# Editing a helical minibinder against a Shewanella MobA-like protein

The surface this binder covers lies mostly near the C-terminus of its target, a MobA-like NTP transferase domain-containing protein from Shewanella. Helices and loops there present aromatic and aliphatic side chains among several acidic ones. The 74-residue minibinder lays its first helix across this patch, with further contacts from its second.

Target sequence: MTPPLIVLMAAGQSRRFNGVKLAQAIDDIGTPLLLDSYRKLKGFSDELGAELVVILGAHADLLASVLPDDAKLIYNSQWQQGMSSSVKAAVDHAQEVGAESLMISLADQVALQPEHFHSLIKARCQPNTRVCGFYLGSLSVPAIFHRDDYPQLLKLSGDRGAKPVLNDLYKSGNIIVIEMESASFDIDTRDELKDWLAACPSNKALTQQDS

Starting binder: HPMTEEEKDKQMKYLIFRFKKLLRKYEDRTAELIKFLENSDDPKKIAKAIKKFIAFLKGLGKAISNVLKEMKEL

Computed backbone of the complex, before any changes:
């Protein structure tokens, strides 16, 4: 079964975050959030033999600089029109490379791990199987679409991203739904980033620990 | 293997991060629904928005219960 084109969405402006959210360190060694998300997906895509592409928009030059030199990048010049324009850019690339299926994931879902992406692939029983995450009562990304969905994805507008297409697939019984609570934990504010960092171990311990 | 006290403290901080994030999502979705209700008078659209909010509350309750269960296991 041919692996999907894998797209990491990193085009948003982070309006609630004072600064460039995806460039911020998320651990004690200074790993940028975008790089952390990229590495998790790169390991997954390499195991599948899949192409991985990052969609940039807001702050594209800065964000490109935190990624490896060999990362495949697409700049979405229409990023100000909302998430739907970045989905369209992903579909445009999928059509250009002849991809039969497309996986979309968001860079700020900091709690996702490779096992979550593997759960989507394991649920594919047919080449045209669609799969998506479900959390907090809503269908969402990460999600796998089939090329038959590309026309509807290209008609999206506004800020809801791919959710209208996911809902239509669900109503028609044409999508497998994976409970994925971890996808609900994203970083939107500096206070949330501080809380996330406070959970990391310090490398400069002043006290010894007994087991 | 039992966790050290430092490992328990870090895990507790992570669970508190998750809980605070869930409370923030509650605040956001509540504010969105209130704003929608202030700007809509279509009964079909209002009923749909309330049904979506009920589904959200069920998911939120499950997620909070999972955090509490993990806290009890520390």
């Amino acid at each position: 079964m041919t692996p999907p084109l894998i797209v990491l969405m990193a085009a948003g402006q982070s309006r609630r975050f004072n600064g460039v959210k995806l460039a911020q360190a998320i651990d004690d060694i200074g790993t940028p959030l975008l790089l952390d998300s990229y590495r998790k997906l790169k390991g997954f895509s390499d195991e599948l033999g899949a192409e991985l592409v990052v969609i940039l928009g807001a702050h594209a030059d800065l964000l490109a600089s935190v990624l490896p030199d060999d990362a495949k990048l697409i700049y979405n010049s229409q990023w100000q029109q909302g998430m739907s324009s970045s989905v369209k850019a992903a579909v445009d690339h999928a059509q250009e490379v002849g991809a039969e299926s497309l996986m979309i994931s968001l860079a700020d879902q900091v709690a996702l791990q490779p096992e979550h992406f593997h759960s989507l692939i394991k649920a594919r029983c047919q080449p045209n199987t669609r799969v998506c995450g479900f959390y907090l009562g809503s269908l969402s990304v990460p999600a796998i679409f089939h090329r038959d969905d590309y026309p509807q994805l290209l008609k999206l507008s506004g800020d809801r991203g791919a959710k209208p297409v996911l809902n239509d697939l669900y109503k028609s019984g044409n999508i497998i739904v994976i409970e994925m609570e971890s996808a609900s934990f994203d970083i939107d504010t500096r206070d949330e980033l501080k809380d996330w960092l406070a959970a990391c171990p310090s490398n400069k311990a002043l006290t010894q620990q007994d087991s | 293997h039992p966790m050290t006290e430092e490992e328990k403290d870090k895990q507790m901080k992570y669970l508190i991060f998750r809980f605070k994030k869930l409370l923030r999502k509650y605040e956001d979705r509540t504010a969105e629904l209130i704003k929608f209700l202030e700007n809509s008078d279509d009964p079909k659209k209002i009923a749909k928005a309330i049904k979506k909010f009920i589904a959200f509350l069920k998911g939120l309750g499950k997620a909070i219960s999972n955090v509490l269960k993990e806290m009890k296991e520390l």

All structures and outcomes here come from computation, and none from experiment. Each variant is made from the incumbent, the best design so far, and compared with it.

## E5L

E5L, near the start of helix 1, leaves the ranking essentially unchanged. Neither glutamate nor leucine holds a steady contact with the target, and the starting design remains the incumbent.

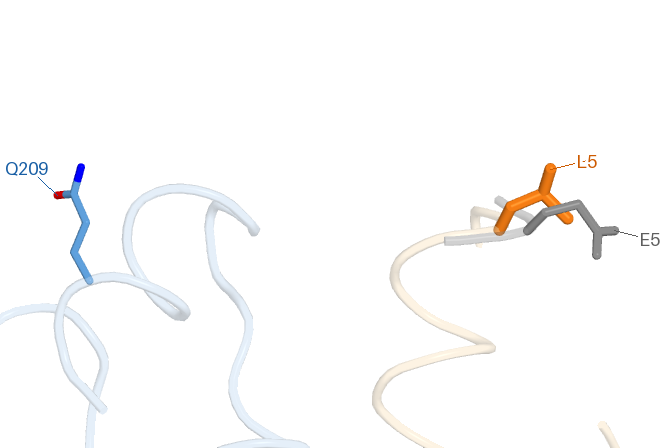
E5L near target Gln209, with the old side chain in gray, the new one in orange and the target in blue. Throughout, dashed lines are the polar contacts of just the one model drawn; only those that persist from model to model count as bonds in the text.

## T30S

T30S also comes out level and is not kept. It removes a methyl group from helix 1 at a position with no lasting target contact before or after.

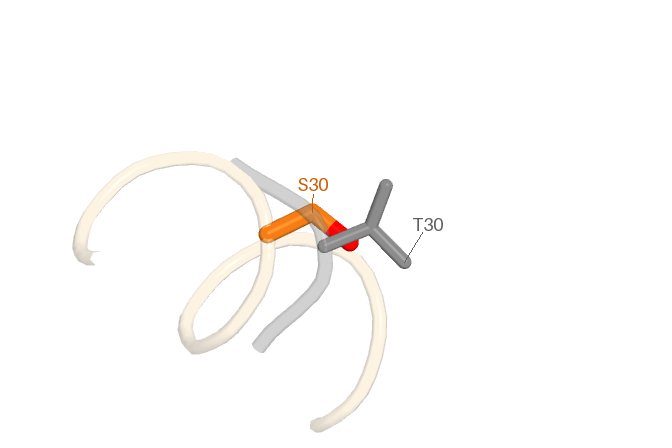
T30S, with no target residue close enough to draw.

## Y14F

Y14F ranks worse. In helix 1, the binder's Tyr14 rests against target Trp196; phenylalanine keeps that contact and adds target Ala199 and Cys200. The hydroxyl appears to be useful, though the contacts do not show why.

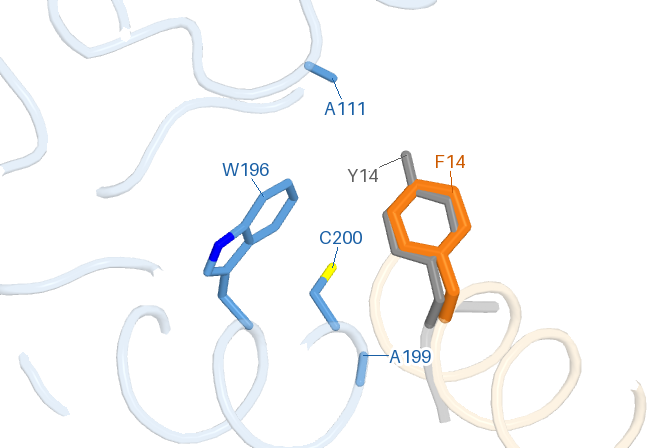
Y14F with target Ala111, Trp196, Ala199 and Cys200.

## F17H

One turn along, F17H is a predicted loss. The binder's Phe17 lies against target Asp195 and Trp196, and histidine reaches target Phe185 and Glu192 as well. Elsewhere, however, binder Lys13, Tyr14 and Leu22 lose their packing with target Ala199, Trp196 and Phe185, respectively. A smaller, more polar ring probably seats the helix less well.

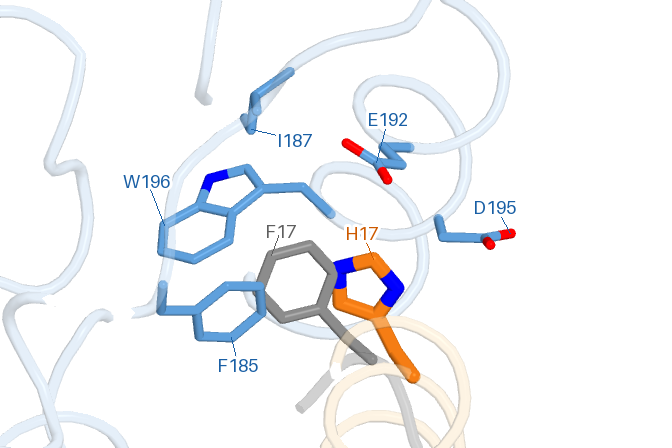
F17H among target Phe185, Ile187, Glu192, Asp195 and Trp196.

## K21R

K21R comes out behind in the prediction. The binder's Lys21, in helix 1, lies along target Phe185, forms salt bridges with Asp186, Asp188 and Glu192, and hydrogen-bonds to the Asp186 backbone. Arginine preserves those interactions but stops packing against target Asp186. Since the charge is the same, the bulkier guanidinium group may be the problem.

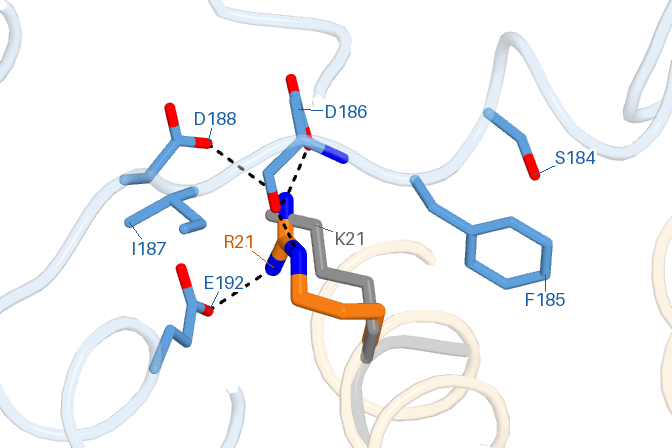
K21R beside target residues Ser184 through Asp188 and Glu192.

## R24V

R24V ranks about the same, so the incumbent stays. The binder's Arg24 leans on target Glu192 and pairs with its charge, whereas valine only grazes target Glu192 and Arg16. Binder Lys25 also loses its packing with target Ser184. In this background, the salt bridge seems dispensable.

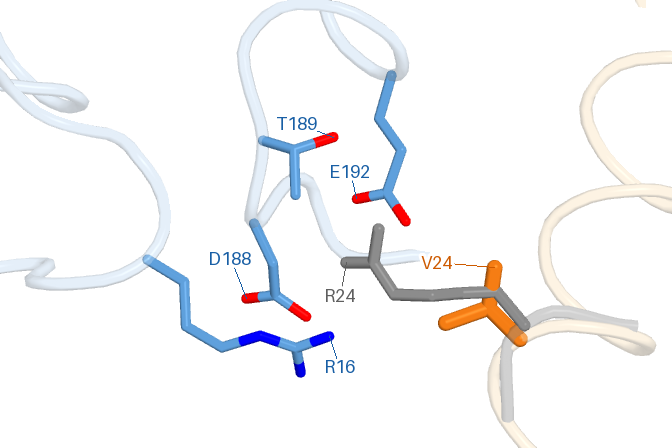
R24V with target Arg16, Asp188, Thr189 and Glu192.

## L60R

In helix 2, L60R makes no appreciable difference to the prediction and is set aside. The binder's Leu60 sits against target Leu136, which arginine only brushes, suggesting that this particular hydrophobic contact contributes little.

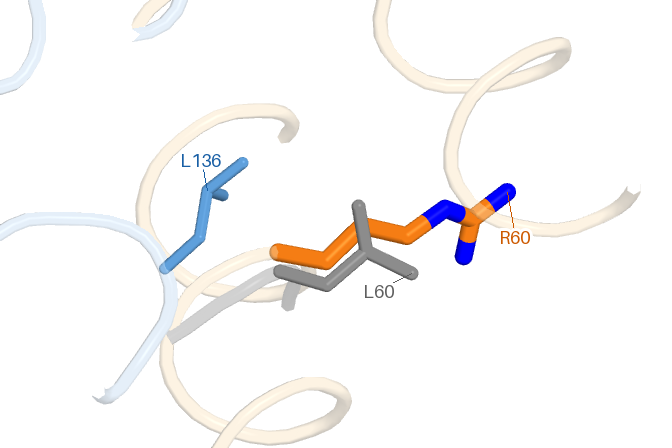
L60R next to target Leu136.

## L22R

With L22R, the design ranks worse. The binder's Leu22 nestles against target Leu136 and Phe185. Arginine retains both contacts and adds a salt bridge to target Glu181 and a hydrogen bond to Ser184. Meanwhile, binder Tyr14 comes off target Trp196, and binder Lys25 stops packing with target Leu136 and Ser184. The new polar bonds probably cannot repay the disturbed packing and the cost of putting a charge between nonpolar groups.

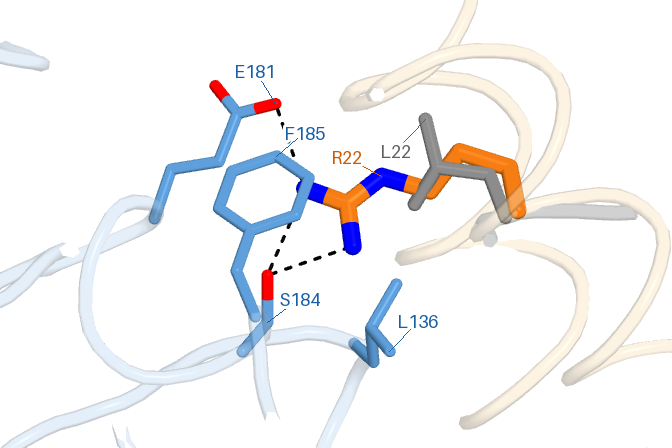
L22R with target Leu136, Glu181, Ser184 and Phe185.

## F56W

F56W brings a predicted loss. On helix 2, the binder's Phe56 packs against target Leu136; tryptophan instead hydrogen-bonds to that residue's backbone. Helix 1 picks up contacts with target Tyr135, Leu206 and Gln209, but binder Tyr14 leaves target Trp196, and binder Lys21 loses its packing with target Asp186 and its salt bridge to Asp188. The larger ring may nudge the binder out of its preferred fit.

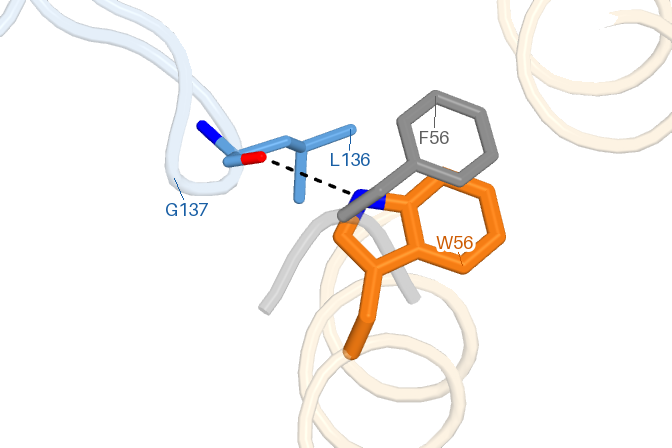
F56W beside target Leu136 and Gly137.

## N66F

N66F falls behind the incumbent in the prediction. The binder's Asn66, in helix 2, hydrogen-bonds to target Glu181. Phenylalanine cannot make that bond and only skims target Ser211, while binder Lys25 loses its packing with target Ser184. The edit seems to give up a useful polar contact for little in return.

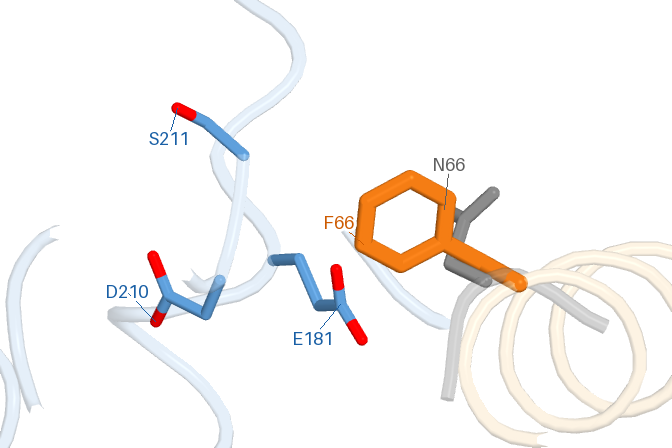
N66F with target Glu181, Asp210 and Ser211.

## K21I

K21I ranks better and becomes the incumbent. Isoleucine gives up the lysine's salt bridges and backbone hydrogen bond but still packs against target Phe185 and Glu192. Its neighbours adjust: binder Arg24 takes over the salt bridge and backbone hydrogen bond with target Asp186, and binder Phe17 gains target Ile187, although binder Lys25 no longer packs with target Ser184.

A plausible reading is that a compact nonpolar side chain suits the target's Phe185 ring and avoids the cost of stripping water from a charge, while a neighbour satisfies the polar groups.

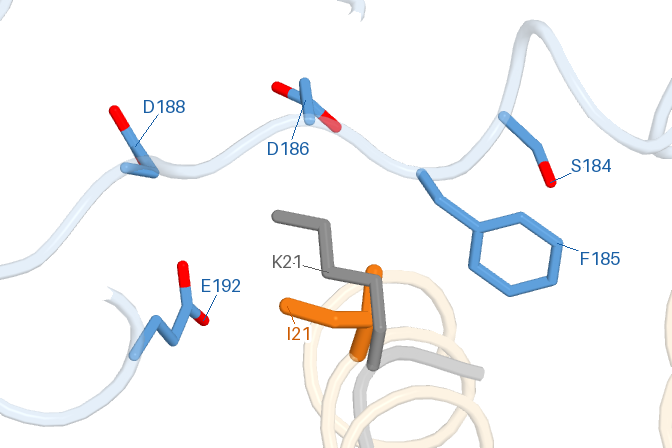
K21I with target Ser184, Phe185, Asp186, Asp188 and Glu192.

## I21Y

I21Y ranks far worse than the new incumbent, so Ile21 stays in the binder. Tyrosine still touches target Phe185 and Glu192, and adds hydrogen bonds to the target's Ser184 and Asp186. But the whole binder shifts: its Tyr14 loses target Trp196, its Lys13 loses target Ala199, and its Phe17 trades target Ile187 for Phe185 and Ala199. As with arginine, the site appears to accommodate bulk poorly.

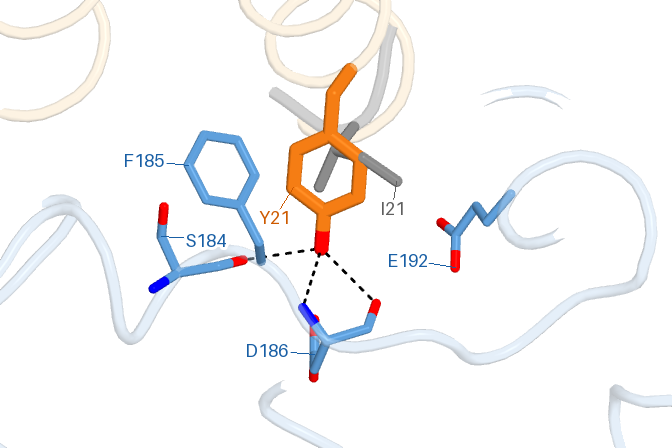
I21Y with target Ser184, Phe185, Asp186 and Glu192.

## K25H

K25H is a predicted gain and is carried forward alongside K21I. The binder's Lys25 lies against target Leu136 and forms a salt bridge with Asp186. Histidine keeps the packing and hydrogen-bonds to both target Asp186 and the Ser184 backbone. Farther along helix 1, binder Lys10 gains contact with target Ala199. The shorter, stiffer side chain may present its polar atoms to these partners more precisely than a flexible lysine does.

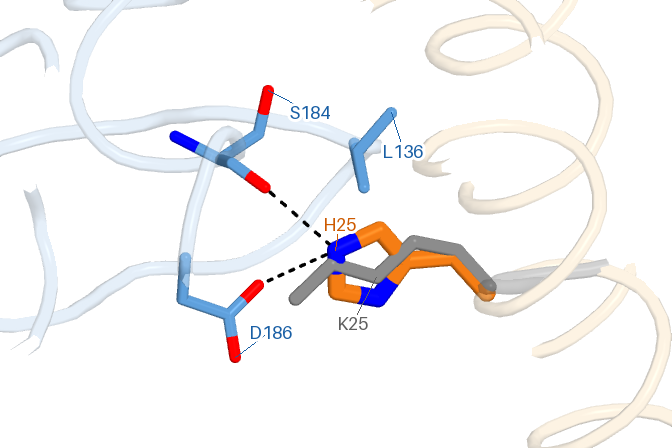
K25H with target Leu136, Ser184 and Asp186.

## K10Q

K10Q comes out even with the incumbent and is not adopted. The binder's Lys10 rests on target Ala199 and Cys200, while glutamine makes only glancing contact with that stretch. This end of the interface apparently matters little to the ranking.

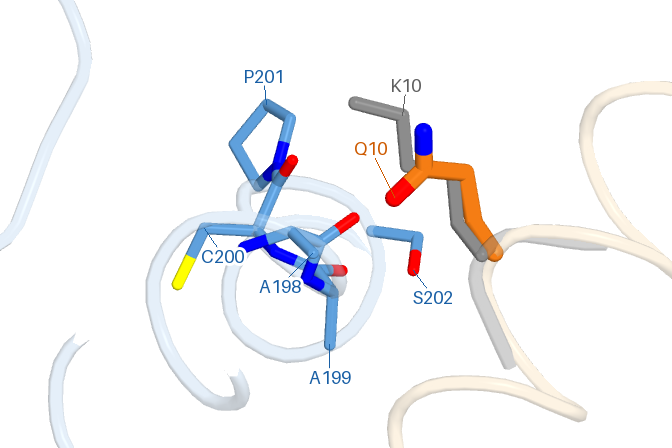
K10Q beside target residues Ala198 through Ser202.

## F17Q

F17Q produces a large predicted loss. In the incumbent, Phe17 fits against target Ile187, Glu192, Asp195 and Trp196. With glutamine, the binder cannot be placed reliably, so there are no new contacts to interpret. Together with F17H, this suggests that a nonpolar ring here anchors the helix.

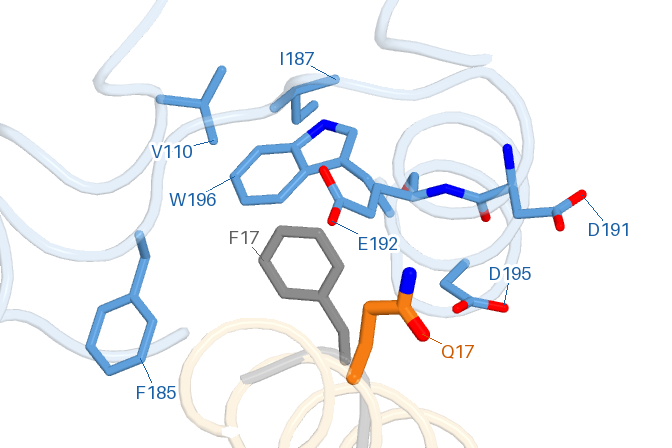
F17Q laid onto the incumbent's pose, amid target residues including Phe185, Ile187, Glu192, Asp195 and Trp196.

## The final design

The best design overall carries K21I and K25H. It ranks far better than the start, and its interface is predicted with confidence.

Final binder: HPMTEEEKDKQMKYLIFRFKILLRHYEDRTAELIKFLENSDDPKKIAKAIKKFIAFLKGLGKAISNVLKEMKEL

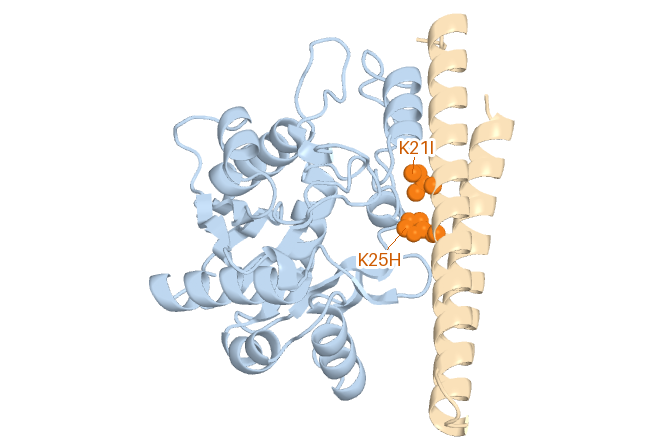
The whole final complex, with the target in pale blue, the binder in pale orange and the K21I and K25H side chains as orange spheres.

## What this target wants from a binder

The predictions favor an interface carried by a largely nonpolar face of helix 1. Binder Phe17 sits against target Ile187 and Trp196, with tyrosine preferred over phenylalanine at position 14. Aliphatic side chains at binder positions 21 and 22, isoleucine and leucine, cover target Phe185.

Around that face, they favor well-placed hydrogen bonds, from binder His25 to target Ser184 and Asp186, and from binder Asn66 to target Glu181. Helix 2 also does better with phenylalanine than tryptophan at position 56, against target Leu136. Binder positions 5, 10, 30 and 60 tolerate the edits tried. So does position 24, but it is tested only before its arginine takes over the bonds to target Asp186.

The predictions disfavor polar replacements at binder position 17, bulky ones at 21, arginine at 22 and phenylalanine at 66. On this acidic surface, extra salt bridges or hydrogen bonds bring no predicted gain when they come at the expense of the packing along helix 1.